The target was the universal stress protein encoded in the QAH/OAS sulfhydrylase 3' region of Thermus aquaticus.

Target sequence: MFKTILLAYDGSDHAKRAAAVAKAEAQAHGARLLVVHAYEPVPDYLGEPFFEEALKRRLERAEKVRAEAMALTGVPREDALLLQGRPAEAILQAAIGEKADLIVMGTRGLGAVGSLFLGSQSQKVVAEAPCPVLLVR

Starting nanobody, numbered sequentially along the chain: ELQLVESGGGLVQAGGSLTVSCAASGDTSGINSMGWSRQAPGKERELVAEIKSDGSTNYADTVKGRFTISRDNAKNTLYLQMNSLKPEDTAMYYCAALKKYGEGLLAHWGQGTQVTVSG

Computed backbone of the complex, before any changes:
Amino acid sequence: MFKTILLAYDGSDHAKRAAAVAKAEAQAHGARLLVVHAYEPVPDYLGEPFFEEALKRRLERAEKVRAEAMALTGVPREDALLLQGRPAEAILQAAIGEKADLIVMGTRGLGAVGSLFLGSQSQKVVAEAPCPVLLVR
Amino acid sequence: ELQLVESGGGLVQAGGSLTVSCAASGDTSGINSMGWSRQAPGKERELVAEIKSDGSTNYADTVKGRFTISRDNAKNTLYLQMNSLKPEDTAMYYCAALKKYGEGLLAHWGQGTQVTVSG
């Protein structure tokens, strides 16, 4: 029985299917559902004013992705975390910090047969997660 | 419900061979693929090898040609034959499975077995 489910969401079609699965699992188990969206930092070498404008645009996109996840899952804003960092690192840190006992994420490139040799971010999450990882096609 | 228990780890000299095993028990239905990962001290865990339900295999570049994954379905046991072992292969070796769960695949890990390559 899962108590705290963490959905990793990046706005992809696979992530949208994963959001539906995570919502259903949270409802079935009476679990708390958390959503994480990670966005990459803006490179420092851009310099002002390009750095500030790039950061603003990235945050605007990230906020749209978070809002979409909230709409799909019904989680309140305080349970939809927006984290700066590489996706796998952000997902893993959030899972540890929130004591998630299930991570749900979408995977691209899953054909008819699933593989443990996934894309680099998904592979890192699966390999290093403190809890089971549910992969959605 | 699905349980994965590794065994067969130990100390071996560089250049030697070792086979590690993983016994799967409990709810073994719906297993899509099985594999091995390893974690050396101070390093990130890396996937080493997998075998899928159709018998196809994948290997990490660091072990290609030296390691062979195989599966005995009658015994629900996964094997990793490790040849030409190097000190760099020293790690905790973990069994992994991807099992159908609802509309997705759930990844499971065992507790690991230690392989130490001396020399």
């Amino acid at each position: 029985m899962f108590k705290t489910i963490l959905l990793a969401y990046d706005g992809s079609d696979h992530a949208k299917r994963a959001a539906a699965v995570a919502k259903a699992e949270a409802q079935a188990h009476g679990a708390r559902l958390l959503v994480v969206h990670a966005y990459e930092p803006v490179p420092d070498y851009l310099g002002e004013p390009f750095f500030e404008e790039a950061l603003k645009r990235r945050l605007e996109r990230a906020e749209k992705v978070r809002a979409e996840a909230m709409a799909l899952t019904g989680v309140p804003r305080e349970d939809a975390l927006l984290l700066q960092g590489r996706p796998a690192e952000a997902i893993l840190q959030a899972a540890i910090g929130e004591k998630a006992d299930l991570i749900v994420m979408g995977t691209r490139g899953l054909g008819a047969v699933g593989s443990l040799f996934l894309g680099s971010q998904s592979q890192k999450v699966v390999a290093e997660a403190p809890c089971p990882v549910l992969l959605v096609r | 419900e699905l349980q994965l228990v590794e065994s067969g780890g130990g100390l071996v000299q560089a250049g030697g061979s070792l086979t590690v095993s993983c016994a799967a028990s409990g709810d073994t239905s719906g297993i899509n693929s099985m594999g091995w990962s390893r974690q050396a001290p101070g390093k990130e865990r890396e996937l080493v090898a997998e075998i899928k339900s159709d018998g196809s295999t994948n290997y990490a570049d660091t072990v290609k040609g030296r390691f062979t994954i195989s599966r005995d379905n009658a015994k629900n046991t996964l094997y990793l034959q490790m040849n030409s072992l190097k000190p760099e292969d020293t790690a905790m070796y973990y069994c992994a499975a991807l099992k159908k769960y609802g509309e997705g695949l759930l990844a499971h890990w065992g507790q690991g077995t230690q392989v130490t390559v001396s020399g």

Every structure and every effect on binding described here was computed, and none was measured.

Bottom line on M34K+G104W: much poorer predicted binding. In the starting nanobody, M34 in CDR1 had grazed target L116, and G104 in CDR3 had lain lightly against target strand residues L134 and L135. The variant could not be placed on the target with confidence, so there were no new contacts to interpret. A charge near a leucine and a bulky ring in place of glycine were both plausible causes, but this variant could not separate them. The starting design remained the parent sequence.

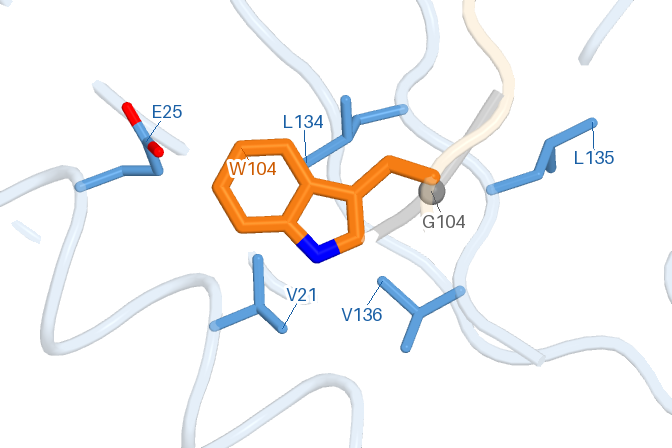
G104W beside target V21, E25, L134, L135 and V136, with the old side chain in gray, the new one in orange and target residues in blue. The close-ups each come from a single predicted structure, whose polar contacts are dashed; only those that persist from model to model count as bonds in the text.

With Y101F in the binder, the complex was predicted to form about as readily as before. Y101 in CDR3 had rested against target E25 and L134 and made a hydrogen bond to E25. Phenylalanine, which lacks the hydroxyl, lost that bond but kept the packing and also reached target F2. This suggested that the ring mattered more than the hydroxyl, or that the added nonpolar contact offset the loss. The edit was not kept.

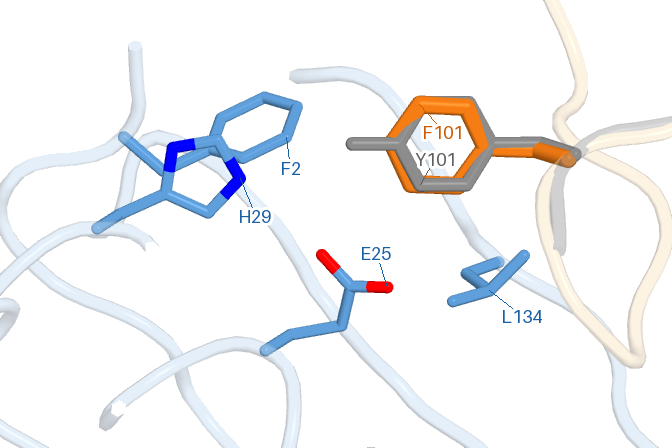
Y101F among target F2, E25, H29 and L134.

G104F in the binder greatly weakened modelled binding to the target. The glycine's light contact with target L134 and L135 gave way to a complex with no reliable arrangement. Because this edit came alone, it showed that a large side chain at 104 was enough to cause such a drop. CDR3 probably ran too close to the target strand to fit a ring there, or needed a backbone shape that glycine adopts most easily. The parent sequence was unchanged.

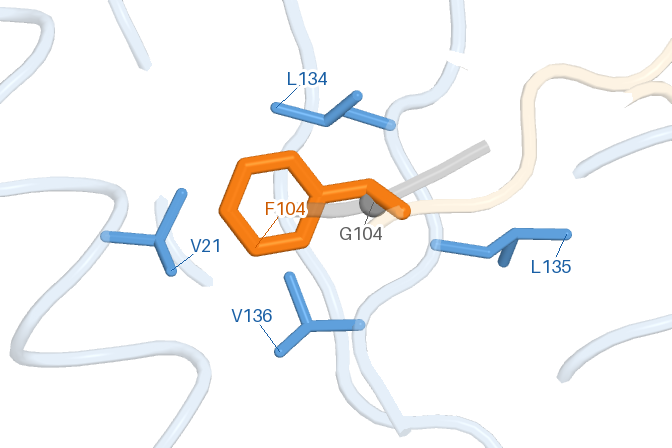
G104F with target V21, L134, L135 and V136.

The L98A+L105S variant showed reduced binding in the prediction. Both positions lay in CDR3, where L98 had leaned on target loop residues S115 and L116, and L105 had shared a backbone hydrogen bond with target L135. The variant's placement was too uncertain to read contacts from. Alanine may have left the target loop poorly covered, and serine may have loosened the backbone pairing, but neither effect was isolated. Both edits were dropped.

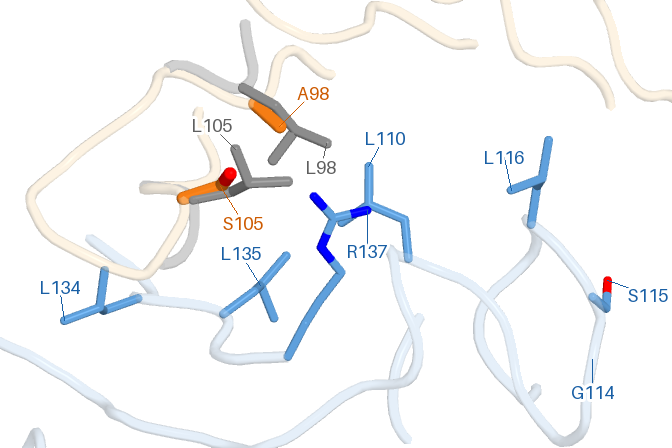
L98A+L105S near target L110, G114, S115, L116, L134, L135 and R137.

Under L105E+L106I, predicted affinity for the target went up. Binder E105 kept the backbone hydrogen bond with target L135 and added a salt bridge to target R137. Binder I106 lay against target P132 and L134, as the leucine had. Elsewhere, binder L47 lost its contact with target Q123, and binder K52 lost its contact with target V113. The salt bridge was the likeliest source of the gain, since pairing through the backbone left the side chain at 105 free to meet a nearby positive charge, although the two edits were not tested apart. This variant became the parent sequence.

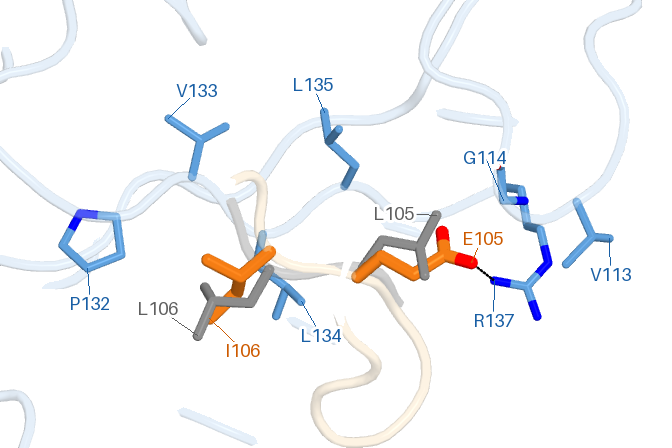
L105E+L106I alongside target P132, V133, L134, L135 and R137.

For E103D+G104A, the bottom line was far poorer computed binding. In the parent sequence, these CDR3 residues had made only glancing contacts, E103 with target V21 and G104 with target L134 and L135. No dependable complex emerged for the variant. Given the result for G104F, even a methyl group at 104 may have been too much, though the shorter acid at 103 could have contributed. Neither edit was carried forward.

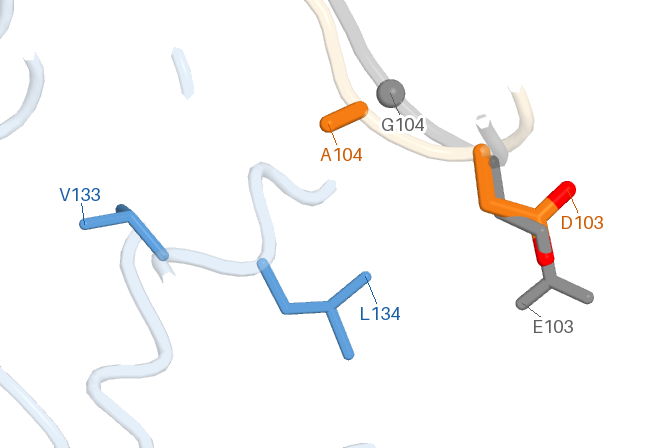
E103D+G104A near target V133 and L134, with the previous binder superimposed on the variant's pose.

When the binder underwent G30N+K100S+E103D, its complex with the target was expected to form less readily. Positions 30 in CDR1 and 100 in CDR3 had no consistent target contact before or after, and D103 brushed target V21 just as E103 had. The differences appeared around the target loop. Binder E50 gained packing against target L116 and a hydrogen bond to the backbone of target F117, while binder A96 and L98 lost their contacts with target L116 and S115, respectively. These mixed, indirect changes did not clearly explain the decline. The parent sequence stayed as it was.

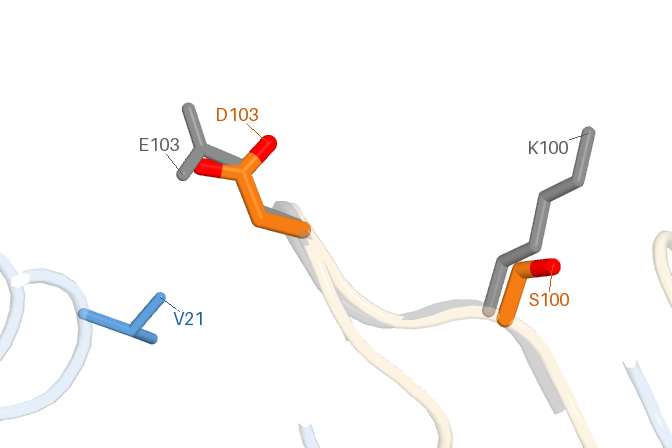
K100S+E103D shown with target V21.

G30N+S33N, both in the binder's CDR1, weakened predicted binding. Position 30 again stayed out of steady contact. S33 had only skimmed target G114 and L116, whereas N33 sat against both and made a hydrogen bond to the G114 backbone. Binder E50 also gained contact with target L116, and binder E103 formed a salt bridge with target R17, but the bridge from binder E105 to target R137 disappeared. That loss, or an indirect cost of G30N, may have outweighed the new contacts. The variant was set aside.

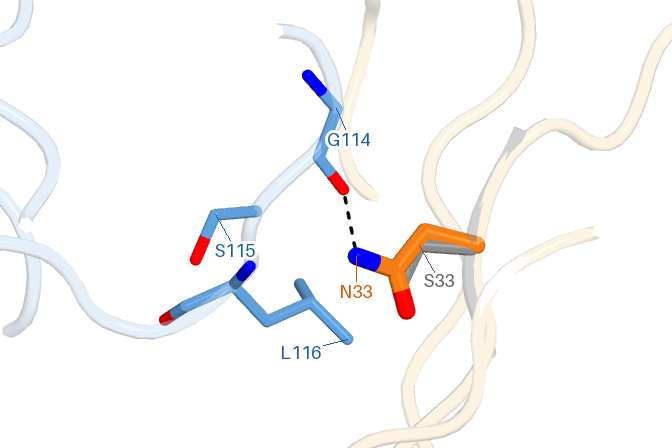
S33N beside target G114, S115 and L116.

The N32D+S33N variant showed essentially unchanged binding in the model. Binder N32 made only faint contact with target G114 in the parent sequence, and D32 had no steady partner. Binder N33 again packed against target G114 and L116 and bonded to the G114 backbone. Meanwhile, binder K52 lost contact with target S115, and binder E105 again lost its salt bridge to target R137, so gains and losses may have cancelled. The comparison with G30N+S33N cast some suspicion on G30N, without isolating it. The edits were not adopted.

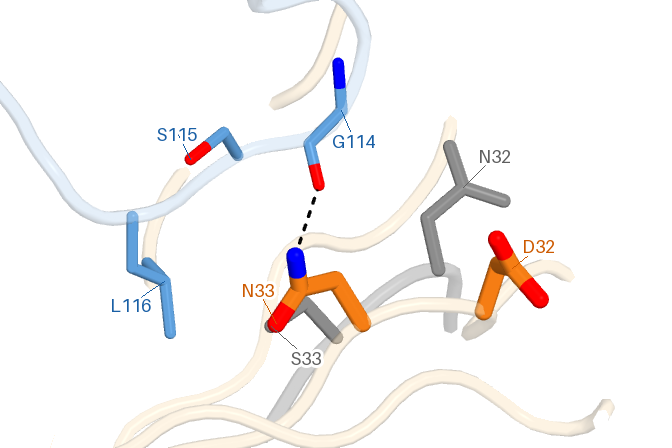
N32D+S33N beside target G114, S115 and L116.

Under S53K+K100S+A107V, computed affinity rose. Binder positions 53 in CDR2 and 100 in CDR3 had no lasting contact with the target in either form. A107 in CDR3 had scarcely reached target V126 and V133 in the parent sequence, while V107 packed against target L116 and V126. The larger nonpolar side chain probably filled space between the target's loop and helix. That made A107V the most plausible contributor, although indirect effects of the other edits could not be excluded. All three entered the parent sequence.

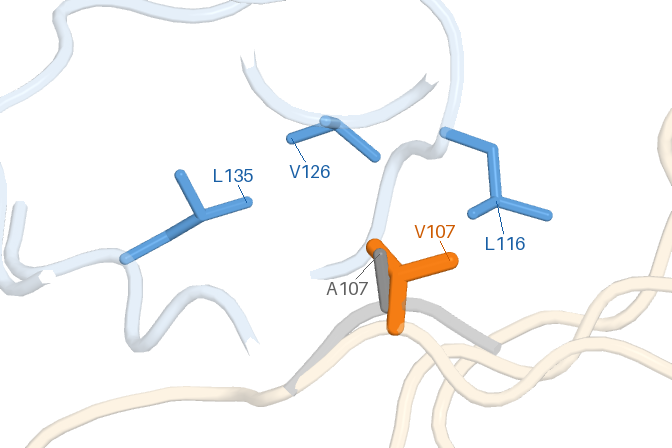
A107V among target L116, V126 and L135.

Bottom line on K53S+V107A: poorer predicted binding. These edits restored two original residues while leaving S100 in place. Binder position 53 still had no steady contact, and A107 gave up valine's packing against target L116 and V126, retaining only a light touch on V126 and V133. Binder K52 regained contact with target V113, but the salt bridge from binder E105 to target R137 was lost. K100S alone therefore did not appear to account for the preceding gain, and the contacts again pointed to position 107. The parent sequence kept K53 and V107.

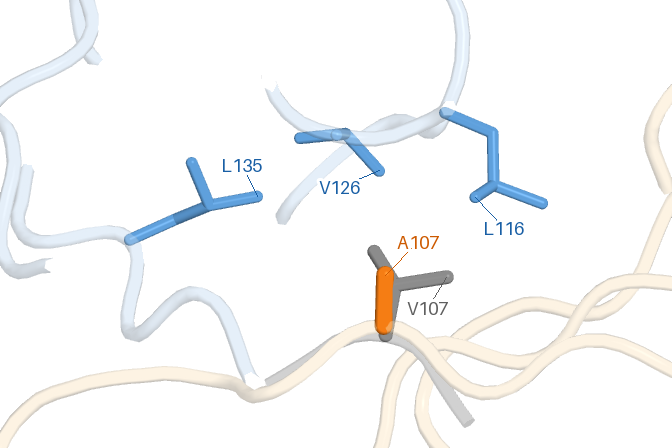
V107A among target L116, V126 and L135.

With N32S+S33I+A96I, the complex was predicted to form about as readily as that of the parent sequence. The nanobody shifted on the target, and the light contact of binder position 32 moved from target G114 to R137. Binder S33 and A96 had both rested on target L116. After the edits, I33 lay against target F117, and I96 in CDR3 only grazed target F117 and V126.

In the binder's framework, E44 gained packing with target K124, and L47 gained packing and a hydrogen bond through its backbone with target Q123. Binder E50, however, lost its packing and hydrogen bond with target S115 and its bond to the L116 backbone. The bulkier side chains seemed to have exchanged one set of contacts for another of similar worth, and the edits were not retained.

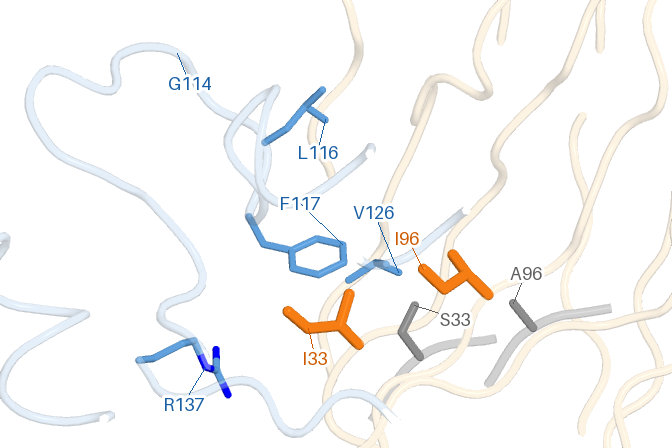
S33I+A96I with target G114, L116, F117, V126 and R137.

N58I+G104W+E105V in the binder sharply weakened modelled binding. N58 in CDR2 had lain against target F117, G104 had skirted target L134 and L135, and E105 had held both the backbone bond to target L135 and the salt bridge to target R137. The variant had no trustworthy placement. Valine could not have kept the salt bridge, and the effect of N58I was unknown, but the result matched those of the other variants that replaced G104. The parent sequence was left unchanged.

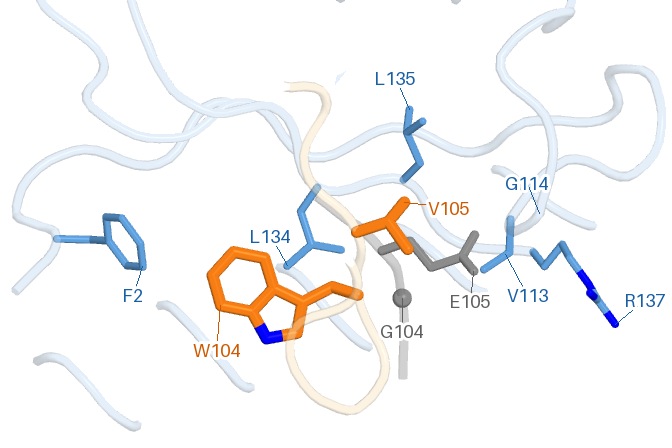
G104W+E105V near target F2, V113, G114, L134, L135 and R137.

The V107F variant showed improved predicted binding to the target. Binder F107 kept valine's contacts with target L116 and V126 and extended to target L118. It also made a backbone hydrogen bond with target V133, as A107 had in the starting design, and binder E103 settled against target V21. As the only edit, V107F could be credited with the gain. The aromatic ring probably filled this hydrophobic hollow more completely while holding CDR3 against the target strand. The edit was kept.

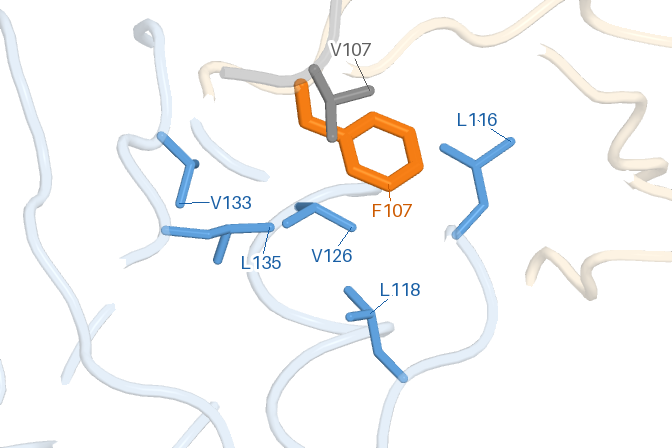
V107F among target L116, L118, V126, V133 and L135.

That variant was the best design overall. It differed from the starting nanobody by S53K+K100S+L105E+L106I+A107F, and its predicted binding was far better, with a confidently modelled interface.

Final sequence: ELQLVESGGGLVQAGGSLTVSCAASGDTSGINSMGWSRQAPGKERELVAEIKKDGSTNYADTVKGRFTISRDNAKNTLYLQMNSLKPEDTAMYYCAALKSYGEGEIFHWGQGTQVTVSG

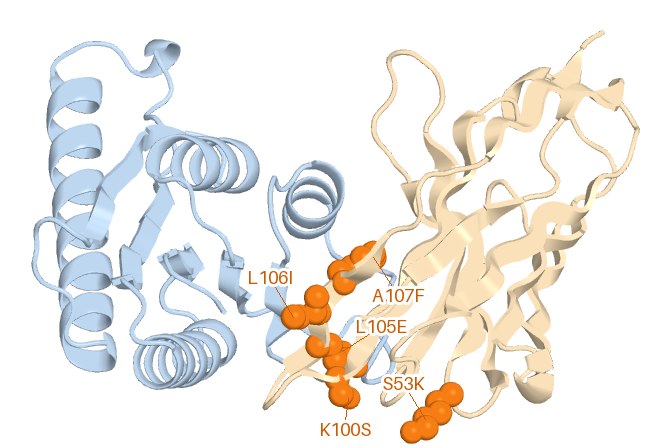
The whole final complex, with the target in pale blue, the binder in pale orange and the side chains that differ from the start as orange spheres.

Against this target, the predictions favored a CDR3 that paired with the target strand, through backbone bonds from binder positions 105 and 107 to target L135 and V133. Position 107 did best with a large hydrophobic side chain, phenylalanine among those tried, facing target L116, L118 and V126. The favored design also had an acid at 105 for target R137 and an aliphatic residue at 106 over target L134. At binder position 101, near target F2, E25 and L134, tyrosine and phenylalanine served about equally.

The rest of the modelled interface lay on the target's loop and helix. Binder S33, L47, K52, N58, A96 and L98 surrounded the target loop from G114 to F117, with binder E50 supplying hydrogen bonds. On the helix, binder E44 paired its charge with target K124, binder R45 met target A127, and the ring of binder W109 covered target V126 and A127. Many of these positions were never varied, so their preferences remained untested.

Above all, the predictions favored keeping glycine at binder position 104, since every variant that replaced it fared far worse. Less firmly, because the edits came in combinations, they argued against shortening L98, introducing G30N, or adding CDR1 contacts at the expense of the salt bridge to target R137.